# A nanobody against H/ACA ribonucleoprotein complex subunit 2

The starting design is a nanobody that sits against rosid H/ACA ribonucleoprotein complex subunit 2, reaching helices and loops mainly through CDR3. All structures and outcomes here are predictions from a structural model, plausible but untested by experiment.

Target: MTGEPVNPKAYPLADAQLTTTILDLVQQAANYKQLKRELMKTLNRGISEFVVMAADTEPLEILLHLPLLAEDKNVPYVFVPSKQALGACGVTRPVIACSVTTNEGSQLKSQIQQLKDAIEKLLI

Starting design: QVQLVESGGGLVQAGGSLRLSCAASGRTFDLFAMGWFRQAQGKEREFVATIFVALGLTYYTNSVKGRFTISRDDATNTVYLQMNSLKPEDTAIYYCAAGEDYYDGPYYSEDEYDYWGQGTQVTVSS

In silico complex, binder last:
Amino acid sequence: MTGEPVNPKAYPLADAQLTTTILDLVQQAANYKQLKRELMKTLNRGISEFVVMAADTEPLEILLHLPLLAEDKNVPYVFVPSKQALGACGVTRPVIACSVTTNEGSQLKSQIQQLKDAIEKLLI
Amino acid sequence: QVQLVESGGGLVQAGGSLRLSCAASGRTFDLFAMGWFRQAQGKEREFVATIFVALGLTYYTNSVKGRFTISRDDATNTVYLQMNSLKPEDTAIYYCAAGEDYYDGPYYSEDEYDYWGQGTQVTVSS
């Protein structure tokens, strides 16, 4: 954590330990082609396991439709503190949001479910 | 693929108004942002305004706030830039741009837009 104030609308915000776990899984998901940036498409098609967003996005308002859409689709969502850390995973330029997608045969299935459970506890 | 066609440019006296249009066609359902950039002679192309298609949120560069309004007609996939109180400094080629939902950033930069029109000239005489 950088210690900088975080926009309170970036809810829920992952703590330092969860952030590390999220970013590690996002990097692995990119390697397995289970990471998508096309969030409206993946949420509407029902293939999103969870959504990760950058809490330091300016203006944050361009992300705030995603929690609403994810809730509508029963998809967990979470903010991490830094878009730079999120953007390093699997792309040539920074990203401010992405989704880990469903793959029934994936080696990541167990890790994805554990993380979904952790994120869902934050959303209660 | 998406094609963008601008129209509405021209010559106008300072203090006057113009309305630019940008019609989008092709595979438009993935579009997240549409916006306007402009390039004056001898200068870098700069951000003017953007609209986030499904959200209706709009953002403007500081020099045009209060004078320019971006809007969208959902039925025709057309974005408008209403330009009021025009100044000679507004003289430029205006480009329409569209970006897909890749969430690459806040869509203030050229890098974040995937499709571009050919531009329409706006000239504001003193």

Numbering is sequential along each chain, not an antibody scheme. In CDR3, Y103 occupies a pocket lined by the target's L39, L63, H65, L66, I96 and A97, while D104 forms salt bridges with target R37 and R93. CDR1 reaches target K41 and H65, and CDR2 lies along target P59, E61, I62 and H65.

Each trial mutates the nanobody and is compared with the incumbent, the best design so far.

## Trial 1: F32V and Y102E

F32 in CDR1 rests against target H65, and Y102 in CDR3 against target R37 and E38. Replacing both is predicted to impair binding. The variant has no reliable placement. Valine may be too short to reach H65, or glutamate may be repelled by E38.

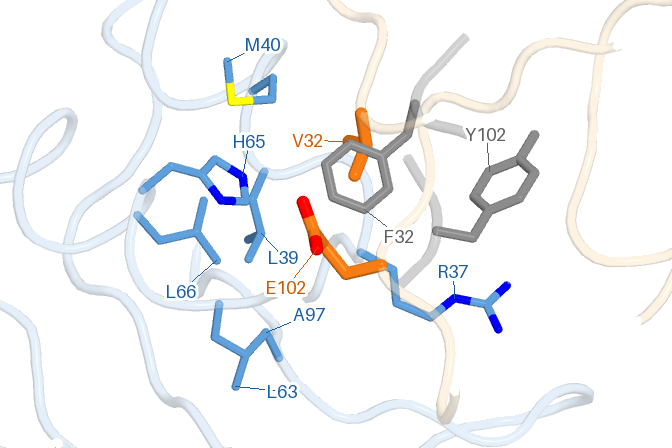
Y102E and F32V near target R37, L39 and H65, with old side chains gray, new ones orange and target residues blue. In every panel, a dashed line is a polar contact in that particular model; some don't hold up in repeat predictions, and the text doesn't count them.

## Trial 2: F32Y

This mutation adds a hydroxyl to the ring that meets target H65. It is predicted to improve binding greatly, and the variant becomes the incumbent.

Y32 now lies against target I62, and the pose shifts. Y102 takes over the pocket from Y103, and D104 moves to target K83 and P94. The backbone of F29 gains a hydrogen bond to target N44, while D30 trades its salt bridge with target K41 for one with R45. The benefit probably comes from this reseating as a whole.

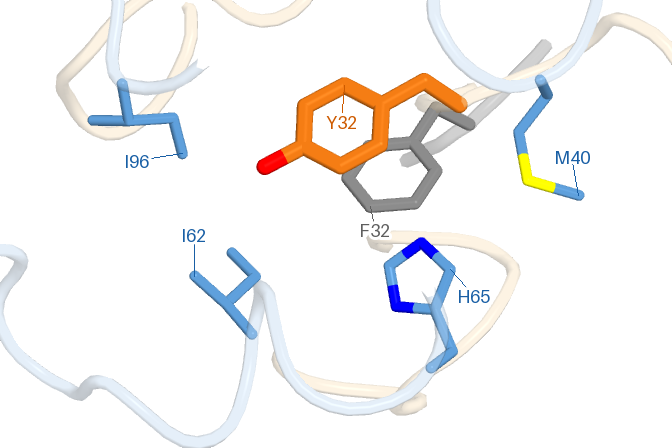
F32Y with target M40, I62 and H65.

## Trial 3: Y102F and Y103F

Y102 fills the pocket and hydrogen-bonds to target H65, and Y103 leans on target R37 and R93. Removing both hydroxyls is predicted to impair binding severely. No dependable pose emerges, which suggests that at least one hydroxyl matters, plausibly the one on Y102.

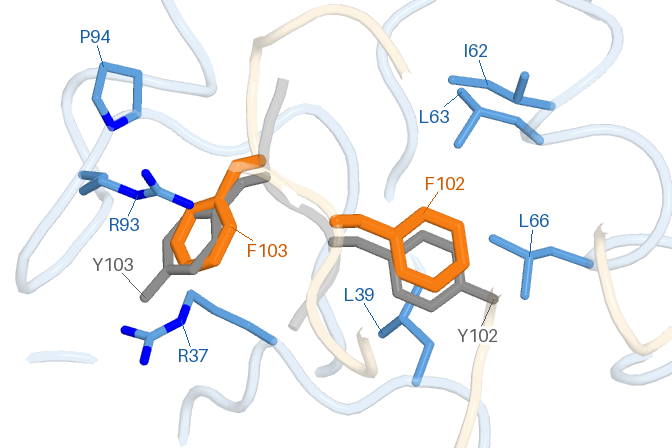
Y102F and Y103F among target R37, L39, L63, L66 and R93.

## Trial 4: L55R, Y103S and E112D

L55 in CDR2 contacts target E61 and I62. In CDR3, Y103 contacts target R37 and R93, and E112 also meets R93. Together, the mutations are predicted to impair binding sharply.

R55 and S103 only graze the target. D112 and D101 form salt bridges with target R93, but D111 loses its own. The lost leucine and aromatic packing may outweigh the new charge pairs.

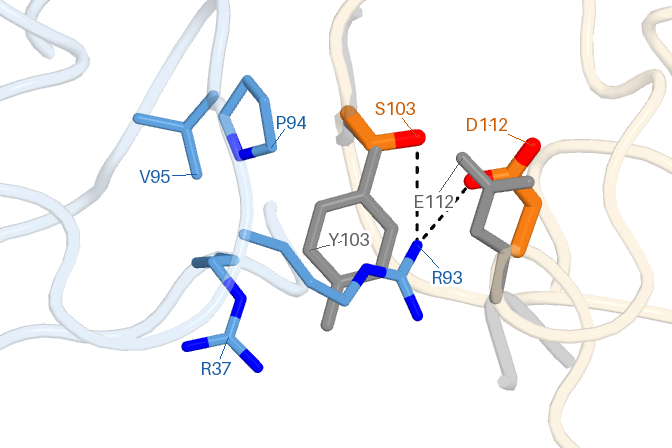
Y103S and E112D near target R37, R93 and P94.

## Trial 5: E100I and D104G

Both acids are in CDR3. E100 sits by target E38 and pairs with K41. D104 pairs with target K83 and makes a backbone hydrogen bond with P94. The model predicts that these mutations strongly impair binding, and it cannot place the variant with confidence. Two salt bridges become impossible, and glycine may also loosen the loop.

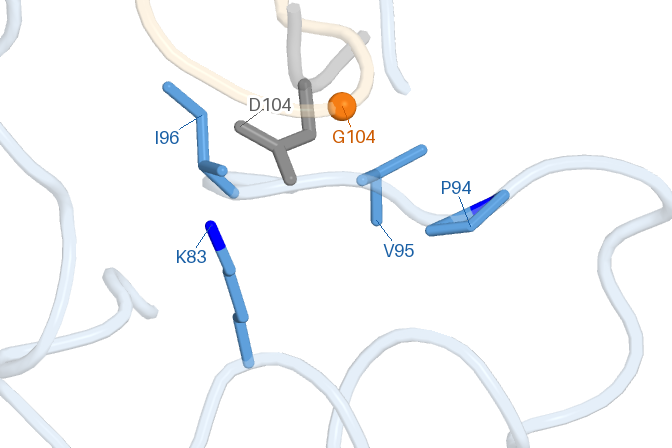
D104G beside target K83, P94 and I96.

## Trial 6: F29Y and D101W

F29 in CDR1 hydrogen-bonds through its backbone to target N44, and D101 in CDR3 forms a salt bridge with target R37, close to E38. This pair is predicted to impair binding heavily.

Y29 makes only faint contact. W101 lies against R37 and hydrogen-bonds to E38, but cannot replace the salt bridge. Neighboring Y102 loses its backbone bond to target R37, so the bulky indole may be displacing the loop.

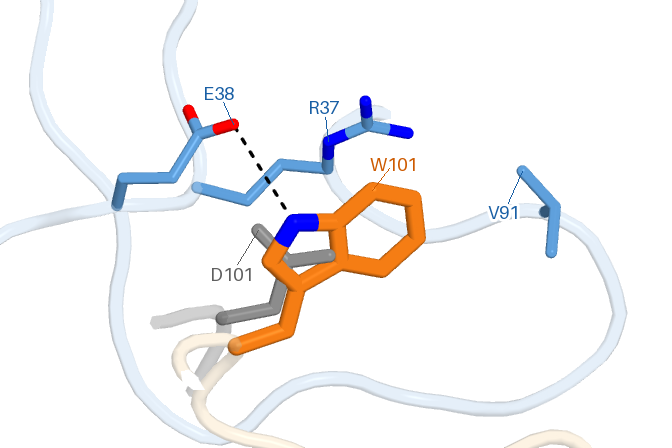
D101W beside target R37 and E38.

## Trial 7: A33I

A33 in CDR1 has no lasting contact with the target. Enlarging it is predicted to impair binding substantially. I33 also stays clear of the target, yet the salt bridges from E100 to target K41 and from D111 to target R93 disappear. The effect is probably indirect, perhaps through crowding beneath the binding loops.

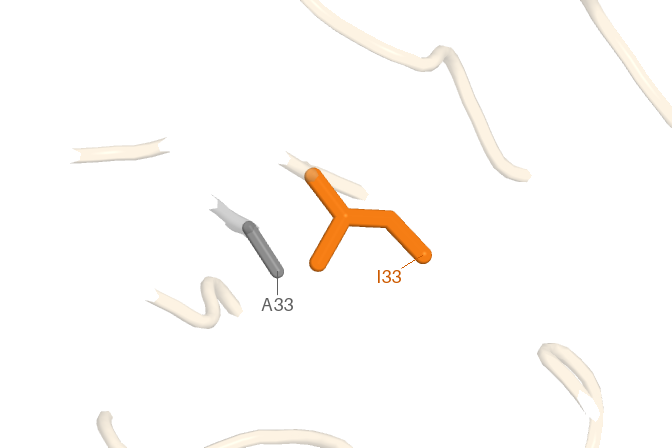
A33I, with no target residue near enough to draw.

## Trial 8: F52M, D101W and D104Q

F52 in CDR2 rests on target I62, while D101 and D104 pair with target R37 and K83. The combination is predicted to impair binding badly, and its pose is uncertain. Losing the two charges is a likely cause, though the loss of the F52 ring may contribute.

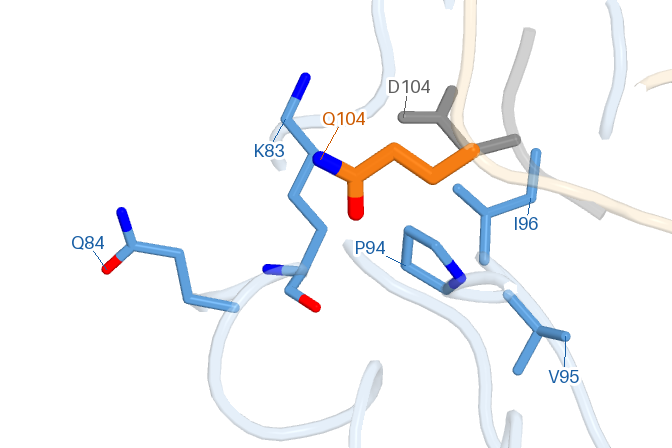
D104Q near target K83, P94 and I96.

## Trial 9: D30E, E100L and D104L

D30 in CDR1 touches target K41 and pairs with R45, while E100 and D104 pair with target K41 and K83. Changing all three is predicted to impair binding markedly. The model finds no convincing arrangement. D30E keeps its charge, so suspicion falls on the leucines, which offer the target's lysines no charged partner.

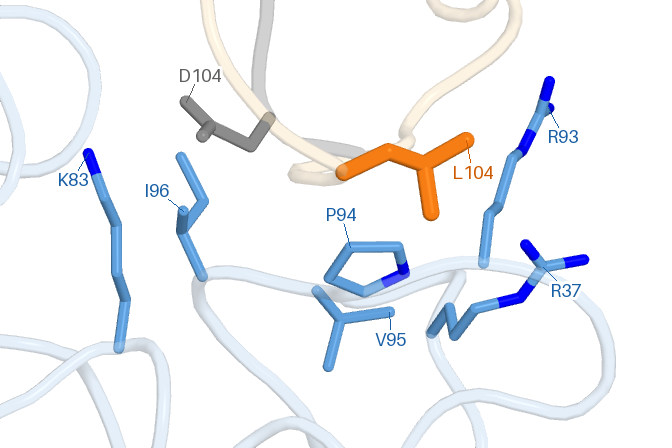
D104L near target K83, R93, P94 and I96.

## Trial 10: P106R and E112D

In CDR3, P106 makes no consistent target contact, and E112 lies against target R93. These mutations are predicted to improve binding, and both pass into the new incumbent.

D112 forms a salt bridge with R93, while R106 finds no stable partner. In CDR2, L57 and Y59 gain contact with target E61 and P59, as L55 leaves target E61 and I62. The shorter acid may suit R93, but it made the same bridge in trial 4, where the variant fared poorly, and neither mutation is tested alone.

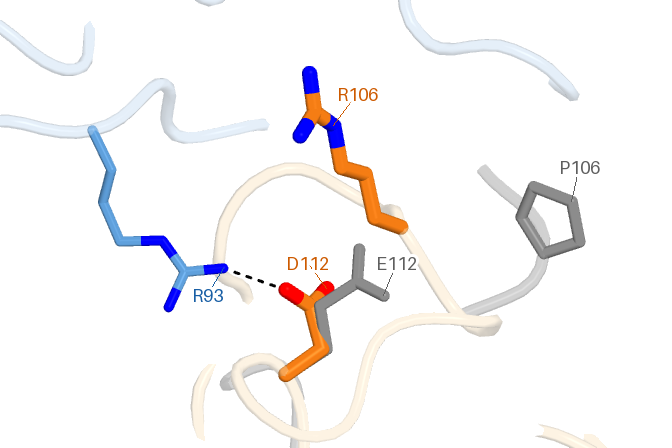
E112D and P106R with target R93, the old binder overlaid on the new pose.

## Trial 11: Y32D

In the incumbent, Y32 only brushes target M40. Aspartate here is predicted to impair binding considerably. D32 hardly reaches target H65, and Y102 loses contact with target M40. The ring may support the pocket's edge in a way that a small, charged side chain cannot.

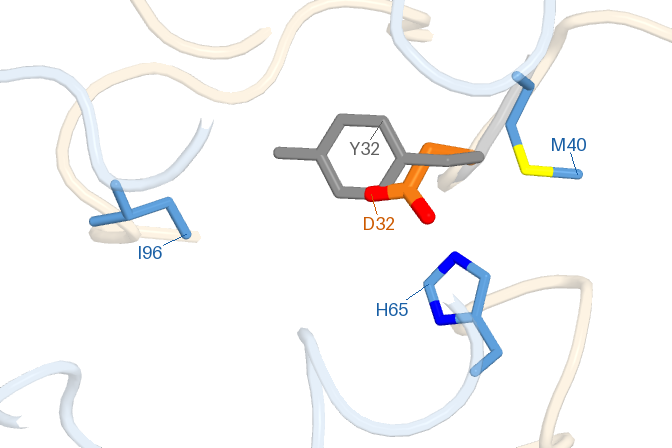
Y32D with target M40, H65 and I96.

## Trial 12: Y102P and Y107A

Y102 fills the pocket and bonds to the backbone of target R37, while Y107, also in CDR3, rests on target P59. This double mutation is predicted to impair binding drastically, leaving no trustworthy pose. Proline lacks both the ring needed to fill the pocket and a backbone NH, a likely explanation, though the loss of Y107 may add to it.

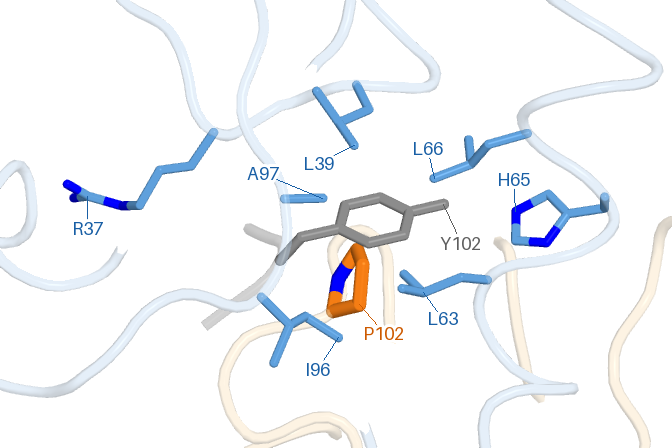
Y102P among target R37, L39, L63, H65 and L66.

## Trial 13: F52Y, Y102R and D112S

F52 contacts target I62, Y102 holds the pocket, and D112 pairs with target R93. The three changes are predicted to impair binding severely, and the placement is unresolved. Arginine is probably a poor fit for a mostly hydrophobic pocket, and serine gives up a salt bridge.

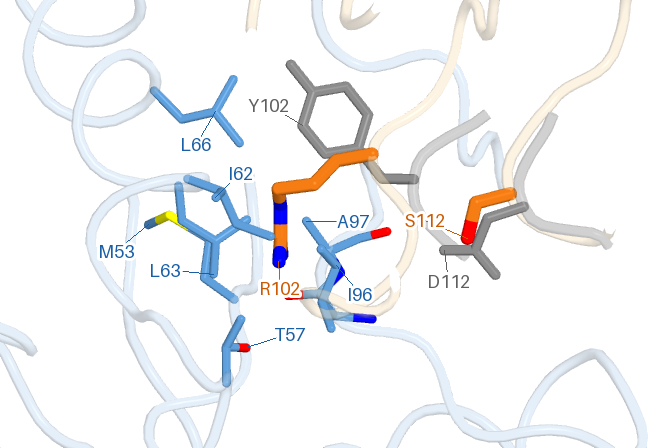
Y102R and D112S, the variant overlaid on the earlier design's pose, with target I62, L63, L66 and I96.

## Trial 14: E100F

E100 lies against target E38, a like charge. Phenylalanine in its place is predicted to impair binding greatly. F100 still touches E38, D101 loses contact with it, and D30, Y32 and Y102 gain interactions. These contacts do not explain the result, but removing an apparent repulsion is evidently no guarantee of a gain.

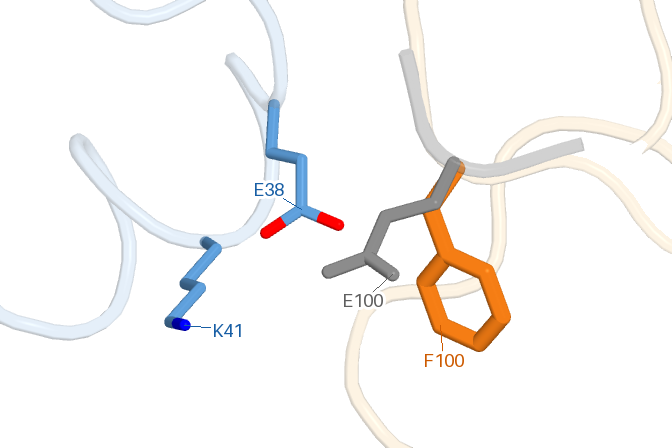
E100F beside target E38 and K41.

## Trial 15: F29N and D104F

F29 skims target M40 and N44, while D104 makes backbone hydrogen bonds with target K83 and P94. The pair is predicted to impair binding strongly.

N29 remains peripheral. F104 lies against target P94 and V95 without those hydrogen bonds, and R106 ends up near the like-charged target R93. The ring may unseat this part of CDR3.

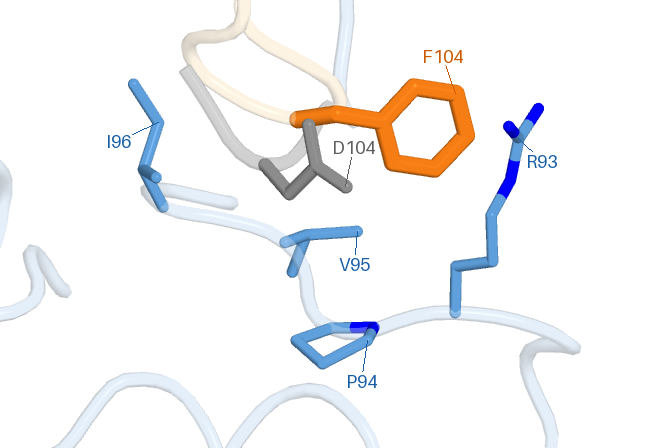
D104F near target R93, P94 and V95.

## Trial 16: F29S, A54P and Y108R

F29 lightly touches target M40 and N44, A54 in CDR2 meets target H65, and Y108 in CDR3 has no regular contact. The set is predicted to improve binding and is carried forward.

The backbone of S29 hydrogen-bonds to N44, P54 keeps the H65 contact, and R108 stays off the target. Y32 gains contact with target H65 and a hydrogen bond to the backbone of I62, though some CDR3 contacts with target I96 and E38 go. Proline may stiffen CDR2 and serine may let CDR1 settle, but their effects cannot be separated.

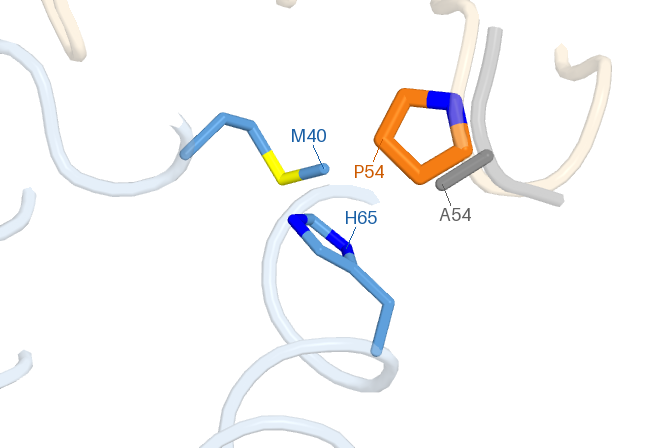
A54P with target M40 and H65.

## The final design

The best design comes from trial 16 and carries F29S, F32Y, A54P, P106R, Y108R and E112D. Its interface is modelled with confidence, and it is predicted to bind far better than the start.

Final design: QVQLVESGGGLVQAGGSLRLSCAASGRTSDLYAMGWFRQAQGKEREFVATIFVPLGLTYYTNSVKGRFTISRDDATNTVYLQMNSLKPEDTAIYYCAAGEDYYDGRYRSEDDYDYWGQGTQVTVSS

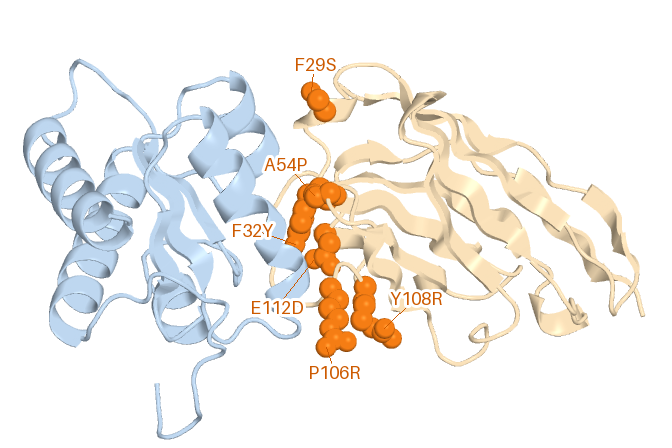
The final complex, with the target pale blue, the binder pale orange and side chains that differ from the start as orange spheres.

## What this target wants

The predictions favor tyrosine at binder position 102, filling the pocket of target L39, M40, L63, L66 and A97 and hydrogen-bonding to H65. They also favor tyrosine at 32, beside target I62 and H65, the only gain traced to a single mutation. Binder F52, P54, L55, L57 and Y59 provide a largely nonpolar face for the target's P59 to H65 stretch, and Y103 lies against target R37 and R93.

Around this core, the predictions favor acids facing the target's basic residues: binder D30 with R45, E100 with K41, D101 with R37, D104 with K83, and D112 with R93.

They disfavor bulk at binder position 33, aspartate at 32 and phenylalanine at 100, each tested alone. Every variant that replaces Y102, Y103, D101 or D104 also fares worse, although always alongside other mutations, so the case for each of those residues is less direct.